# Side-chain swaps in a minibinder against a LysR family regulator

The target was a LysR family transcriptional regulator from Actinomycetes, possibly a single domain of it: MELRYLEYFVAVAEERSFTRAAARLHVVQSAVSAAIKTLERELRIEILRRTSREVALTEAGEVLLPRARAIIGGVREAIDAVDGVRGVVGGRYGWG

The starting design was an 81-residue minibinder: SSKLQRLADNFIDLFYYEGMPDEENVKALKELMEEIKEEAKDDEEGKKKLKKLKKEAVKLAKKKYKKNPKILKKVLKIINN

The site on the target comprised helical residues (Phe18, Thr19, Arg20, Gln29, Ser30, Ser33, Lys37), strand residues (Leu48, Arg49, Arg50, Val55) and loop residues (Arg16, Ser17, Thr51 through Glu54). It was rich in positive charge and hydroxyl groups, with some hydrophobic surface. The binder met it with its first helix, the following loop and part of its second helix.

All structures and outcomes here were computed, and none was measured in an assay. Each variant was made from the best design so far and compared with it.

## The acidic residues of the first helix and loop

The predicted grip of the D9Q variant on the target loosened sharply. The binder's Asp9, in the first helix, had rested against the target's Thr19 and Arg20 and formed a salt bridge with the arginine. Glutamine is longer and neutral, so losing that charge pair was a plausible cause, although the variant could not be placed reliably on the target.

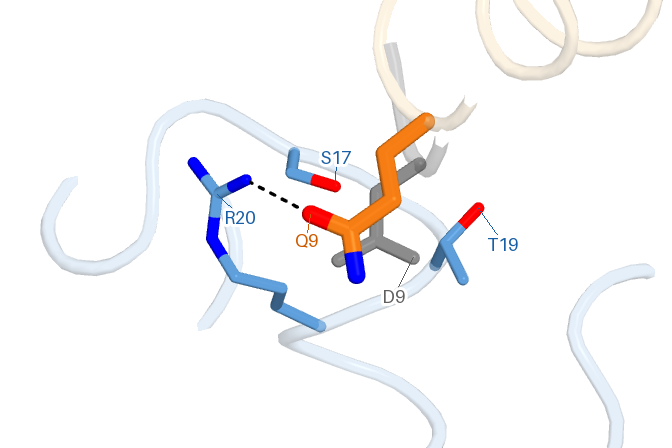
D9Q near the target's Ser17, Thr19 and Arg20, with the old side chain in gray, the new one in orange and target residues in blue. Dashes in these pictures mark polar contacts in a single prediction; some don't hold up in repeat predictions, and the text doesn't count them.

Carrying D13W, the design was predicted to bind far more weakly, and its position became uncertain. One turn further along the helix, the binder's Asp13 had nestled against the target's Ser17 and Phe18, hydrogen bonding to Ser17, Thr19 and the backbone of Phe18 and Thr19. A small carboxylate is well suited to gathering hydroxyls and backbone amides around itself. A bulky indole presumably could neither fit there nor accept those bonds.

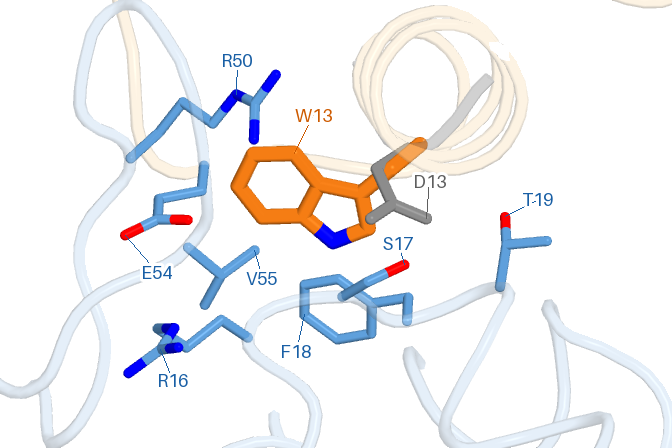
D13W laid onto the earlier design's pose, beside the target's Ser17, Phe18 and Thr19.

With E18S, the complex was expected to form less readily. The binder's Glu18 had reached from the loop to make a salt bridge with the target's Lys37. Serine has neither the charge nor the length for this, which probably explained the setback, though no dependable arrangement emerged.

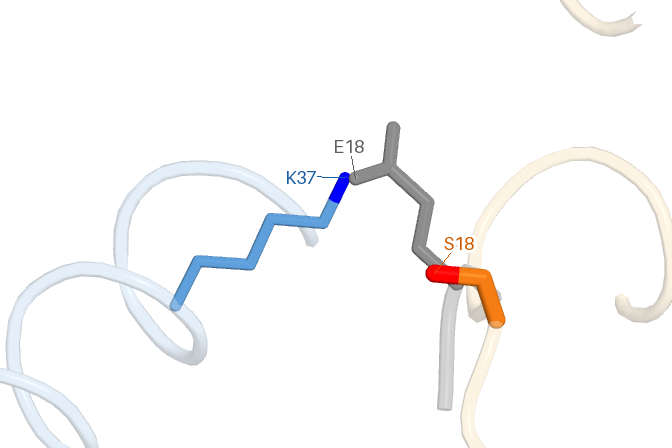
E18S and the target's Lys37.

The modelled grip of the D13F+E18D variant was much looser, with no trustworthy placement. Phenylalanine offered no side-chain hydrogen bonds to the target's Ser17 and Thr19, while aspartate kept the charge facing its Lys37 but shortened the reach. The cost could not be divided between the swaps, and the starting design remained the best so far.

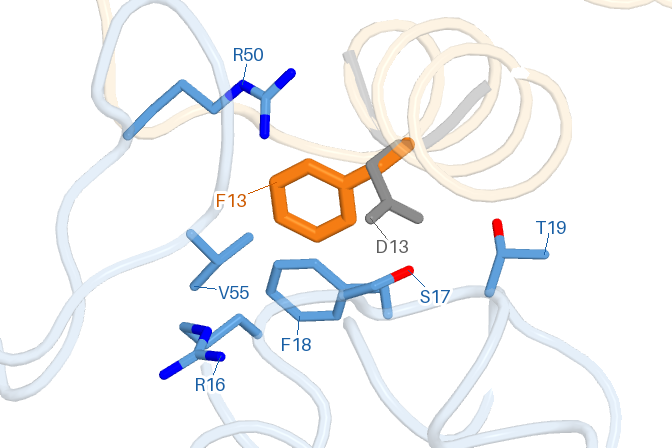
D13F laid onto the earlier design's pose, near the target's Ser17, Phe18 and Thr19.

## Around the target's Phe18 and Arg50

Carrying Y17F+P21S, the binder was predicted to be stronger, and it became the best design so far. Its loop residue Tyr17 had lain against the target's Phe18, Arg49 and Arg50, hydrogen bonding to the backbone of Leu48 and Arg50. Phenylalanine gave up those bonds but kept the ring contacts and added nonpolar contact with the target's Leu48. The binder's Tyr16 also gained contact with the target's Phe18. The ring thus seemed more important than the hydroxyl. Position 21 had no lasting target contact before or after, but removing a loop proline may also have contributed.

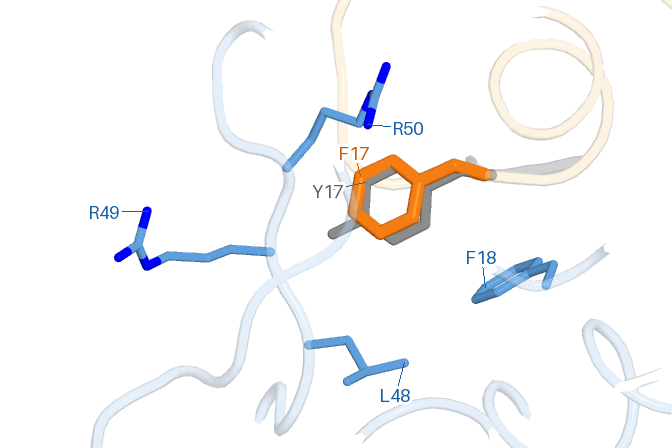
Y17F among the target's Phe18, Leu48, Arg49 and Arg50.

After F17V, the complex was predicted to form less readily. Valine still touched the target's Phe18 and Arg50 but no longer reached Leu48 or Arg49, and a new contact between the binder's Asn10 and the target's Arg53 did not compensate. A small branched side chain apparently covered too little of this patch.

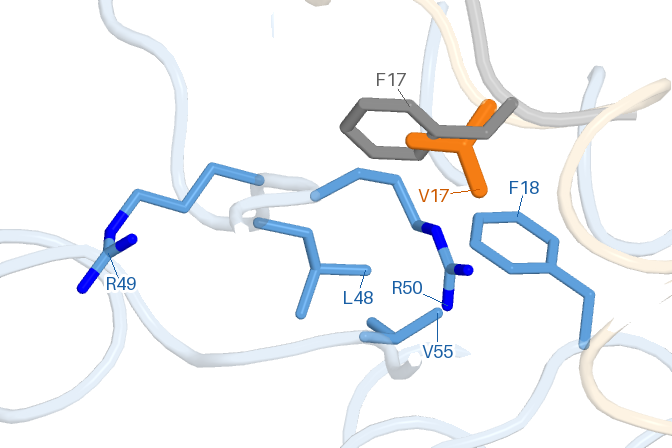
F17V with the target's Phe18, Leu48, Arg49, Arg50 and Val55.

The computed grip of the L14I variant tightened, and the swap was carried forward. Both leucine and isoleucine, in the binder's first helix, leaned on the target's Arg50, whose long aliphatic stem can support hydrophobic contact. The binder's Ala28 newly met the target's Ser52. The altered branching may have let the second helix settle closer, though the contacts did not establish this.

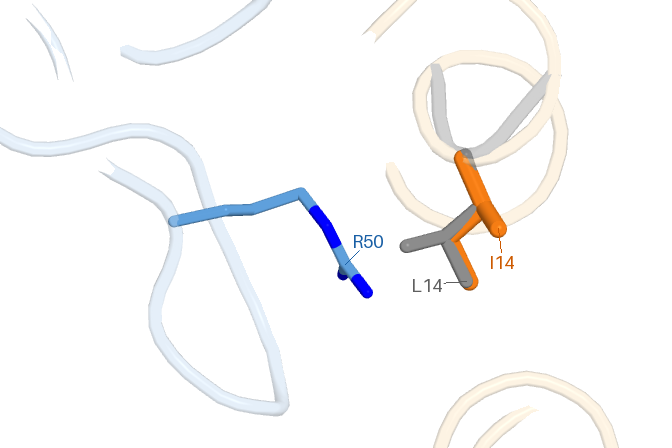
L14I beside the target's Arg50.

## The binder away from the contact surface

Carrying D22P+E24K, the design was expected to bind more strongly, and both swaps were kept. Neither position, at the start of the binder's second helix, made steady contact with the target before or after, so the contacts did not explain the gain. Proline can favor the start of a helix, but its effect was not separated from the lysine's.

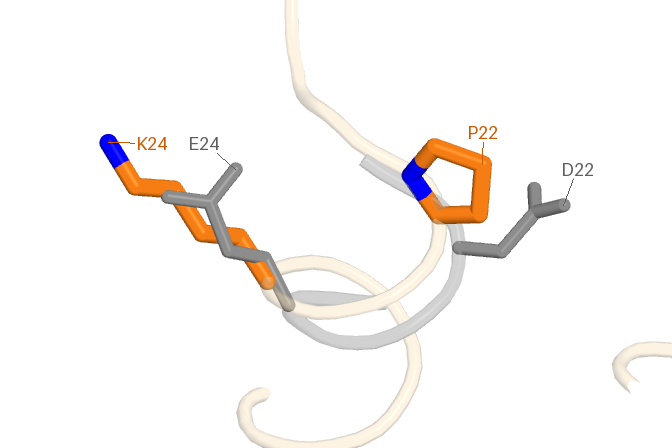
D22P and E24K, with no target residue close enough to be drawn.

With K30E+I71T, the complex was predicted to form about as readily as before. These positions, in the binder's second and fourth helices, stayed clear of the target with either side chain. The pair was not retained.

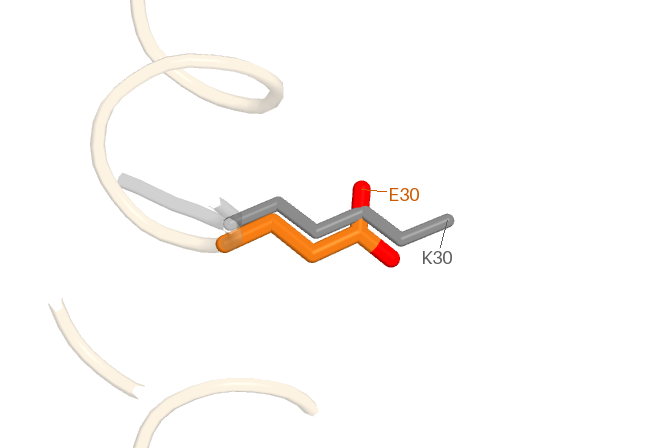
K30E, with no target residue close enough to be drawn.

## The first helix and its neighbors

The predicted grip of the D9E+F17Q+E18K variant loosened greatly, and its placement was unreliable. The swaps lengthened the acid facing the target's Arg20, replaced the ring against its Phe18 with a polar amide, and put a positive charge opposite its Lys37. Any of these could have contributed.

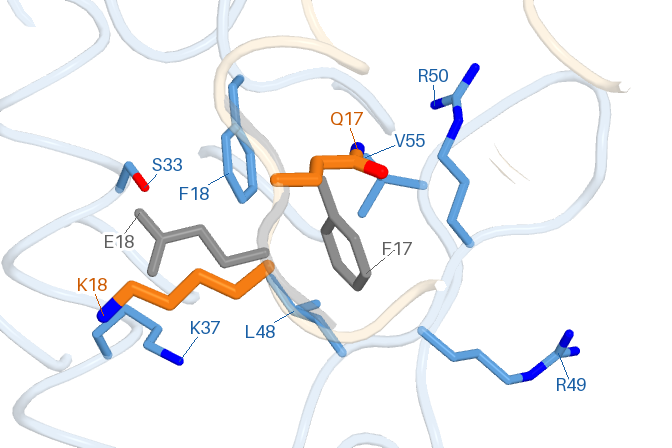
F17Q and E18K laid onto the earlier design's pose, near the target's Phe18, Lys37 and Leu48 through Arg50.

Carrying R6N+I14L+A28D, the binder was predicted to be weaker. Its Arg6 had sat near the like charge of the target's Arg20, which Asn6 only grazed. Asp28 kept the contact with the target's Ser52 and added both contact and a salt bridge with Arg50. These changes looked favorable, but the binder's Asn10 lost a backbone hydrogen bond with that same arginine. Leu14 still touched it, yet reversed an earlier gain, which may have accounted for some of the decline.

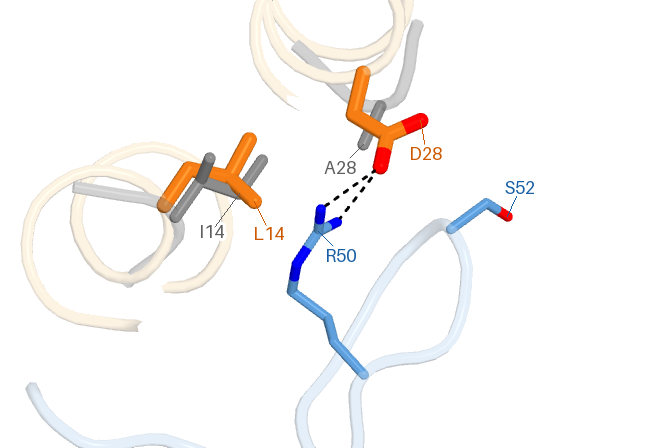
A28D and I14L near the target's Arg50 and Ser52.

After R6M+Y16R, the complex was expected to form far less readily, and no clear binding position was found. Methionine removed the like charge near the target's Arg20. However, the binder's Tyr16, at the end of the first helix, had covered the target's Phe18, Gln29 and Ser30, with a backbone hydrogen bond to Ser33. Trading that ring for a flexible cation on a basic surface seemed the likelier problem, though neither swap was tried alone.

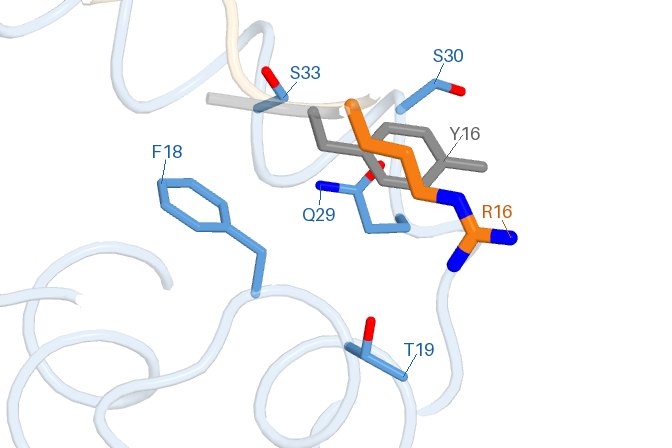
Y16R near the target's Phe18, Gln29, Ser30 and Ser33.

The modelled grip of the D9E+L32E+E35M variant slackened markedly. Glu9 preserved the contacts with the target's Thr19 and Arg20, including the salt bridge. In the second helix, Leu32 had only brushed the target. Glu32 now took over the salt bridge to the target's Arg53 from position 35, where methionine merely lay against it. The binder's Asn10 lost hydrogen bonds with the target's Arg20 and Arg50, and Ala28 left the target's Ser52. Keeping the charge pairs was not enough, perhaps because their new geometry shifted the helices.

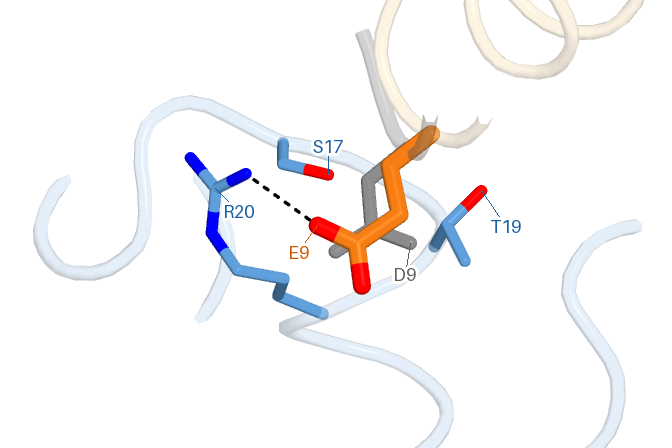
D9E beside the target's Ser17, Thr19 and Arg20.

Carrying D13T+E18R, the design was predicted to bind much more weakly and could not be positioned with confidence. Threonine is small and polar, but lacks the carboxylate that had bonded to the target's Ser17 through Thr19. Arginine set a like charge against the target's Lys37. Both changes were plausibly harmful.

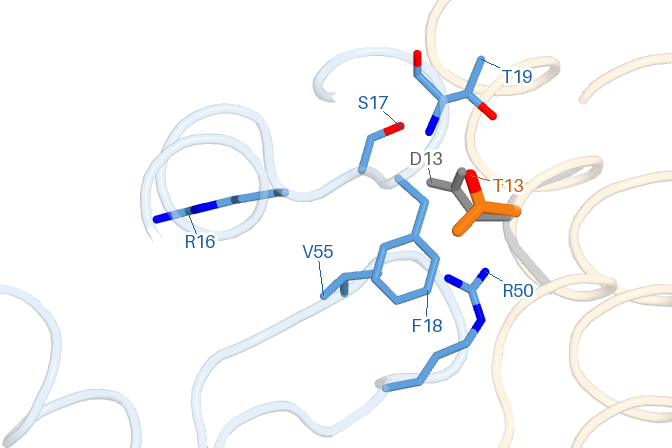
D13T laid onto the earlier design's pose, near the target's Ser17, Phe18 and Thr19.

With D9Y+I14V+E35L, the complex was computed to form much less readily. Tyr9 still lay against the target's Thr19 and Arg20, and Val14 against its Arg50, while Leu35 scarcely reached its Arg53. The salt bridges to Arg20 and Arg53 were gone, as was the hydrogen bond from the binder's Asn10 to Arg20. Uncharged contact appeared a poor substitute for acids beside these target arginines.

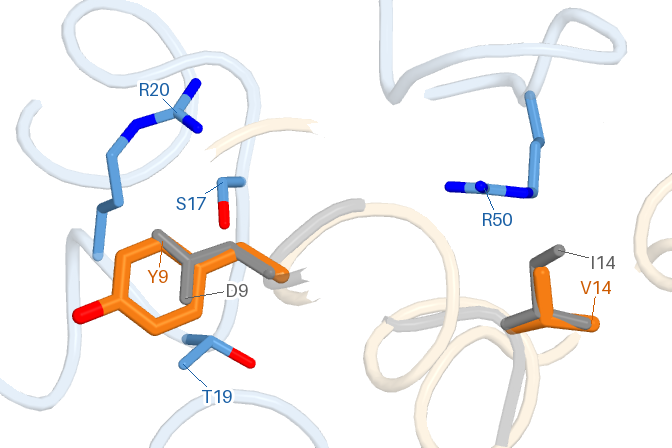
D9Y and I14V with the target's Thr19, Arg20 and Arg50.

## The second helix and the target's Arg50 to Arg53

The predicted grip of the I14M+F17L+E31Y variant fell away sharply, leaving its position in doubt. The swaps changed the branched residue against the target's Arg50, removed the ring beside its Phe18, and replaced a glutamate that had hydrogen bonded to its Ser52. The result fitted a preference for a ring at binder position 17 without isolating it.

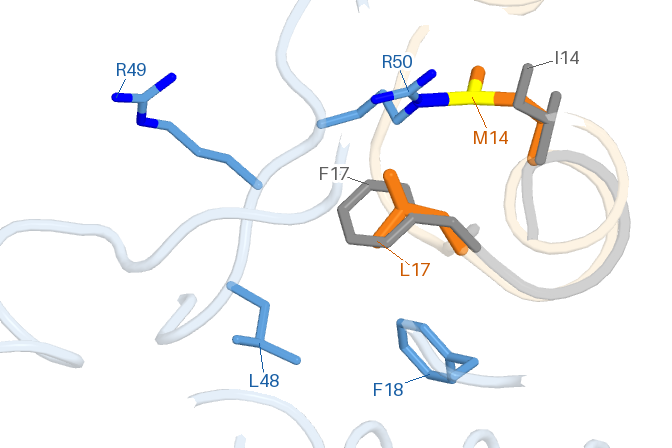
F17L and I14M near the target's Phe18, Leu48, Arg49 and Arg50.

Carrying N10S+A28D+M33I, the binder was predicted to be stronger, and it became the best design so far. Ser10 gave up asparagine's hydrogen bonds with the target's Arg20 and Arg50, but still touched Arg53 and bonded to its backbone. Asp28 formed a salt bridge with the target's Arg50 while staying against Ser52. Position 33 made no steady target contact as either residue. Elsewhere, the binder's Phe17 reached the target's Val55, its Asn25 hydrogen bonded to Arg50, and its Leu32 settled against Arg53. The smaller serine may have allowed a closer fit. A28D had also appeared in a weaker-predicted variant, so its salt bridge alone did not guarantee a gain.

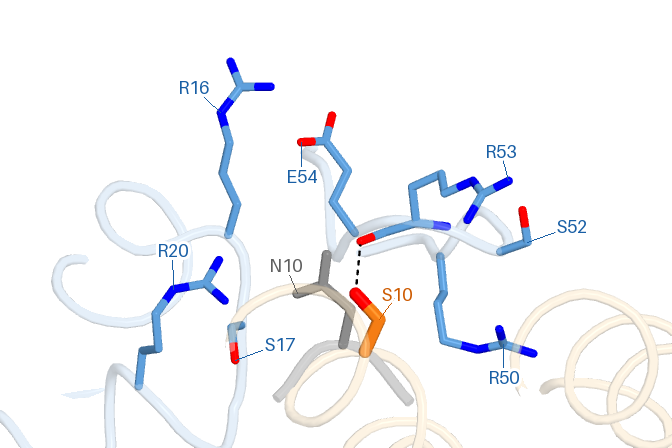
N10S with the target's Arg20, Arg50, Ser52 and Arg53.

After S10Q+D28N+L32N, the complex was expected to form far less readily. Gln10 still touched the target's Arg53 and made a backbone hydrogen bond with Arg50, but lost the bond to Arg53's backbone. Asn28 lost the salt bridge and only skimmed the target's Arg50 through Ser52, while Asn32 left Arg53 and just brushed Ser52. The binder's Phe17 also lost the target's Val55, and its Asn25 lost the bond to Arg50. Together, the swaps seemed to undo the close fit.

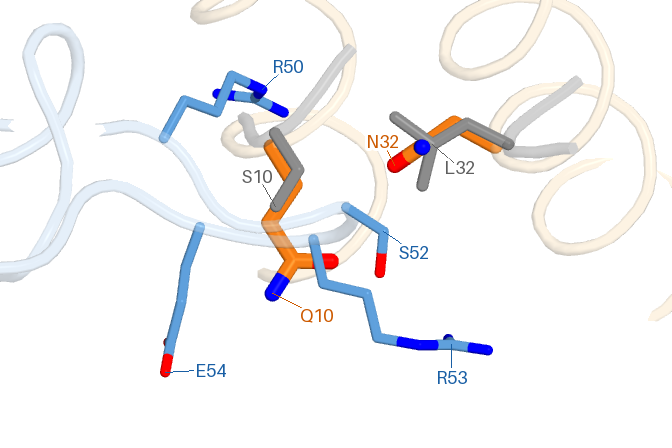
S10Q and L32N near the target's Arg50, Ser52 and Arg53.

## The first helix and loop revisited

The computed grip of the D9R+E18L+M20A variant was far looser, with no credible placement. Arginine faced the target's Arg20 with a like charge, leucine could not pair with its Lys37, and alanine removed most of the loop methionine that had lain against its Arg50. The individual costs remained unknown.

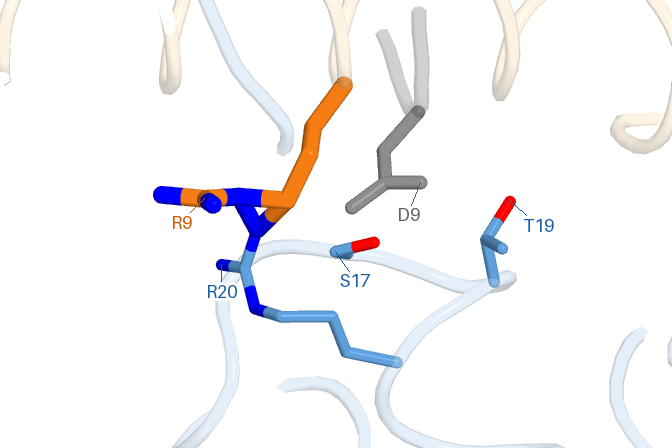
D9R near the target's Ser17, Thr19 and Arg20.

## The complete interface

The best design overall carried N10S+L14I+Y17F+P21S+D22P+E24K+A28D+M33I. It was predicted to bind far better than the start, and its interface was modelled with confidence.

Its sequence was: SSKLQRLADSFIDIFYFEGMSPEKNVKDLKELIEEIKEEAKDDEEGKKKLKKLKKEAVKLAKKKYKKNPKILKKVLKIINN

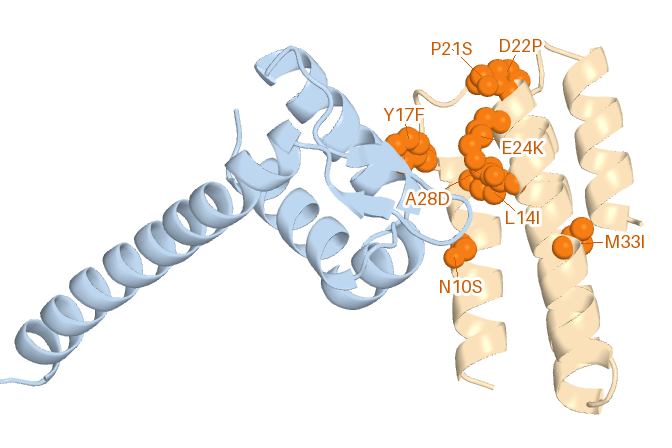
The whole final complex, with the target in pale blue, the binder in pale orange and side chains that differ from the start as orange spheres.

The predictions favored a binder that met this basic site with precisely placed acids. Asp13 served the hydroxyls and backbone of the target's Ser17 through Thr19, Asp9 paired with its Arg20, and Glu18 with its Lys37. Every variant altering one of those acids fared worse. On the binder's second helix, Asp28 and Glu35 paired with the target's Arg50 and Arg53, with support from Asn25, Glu31 and Leu32, although these were never varied singly.

The predictions also favored aromatic rings at binder positions 16 and 17 around the target's Phe18, with no need for a hydroxyl at 17. Isoleucine was preferred to leucine at 14, joining the binder's Met20 against the target's Arg50, and a small serine at 10 belonged to the best combination. The changes to avoid were bulk at 13, a small or nonaromatic residue at 17, and neutral or positive side chains in place of the acids facing the target's arginines and lysine.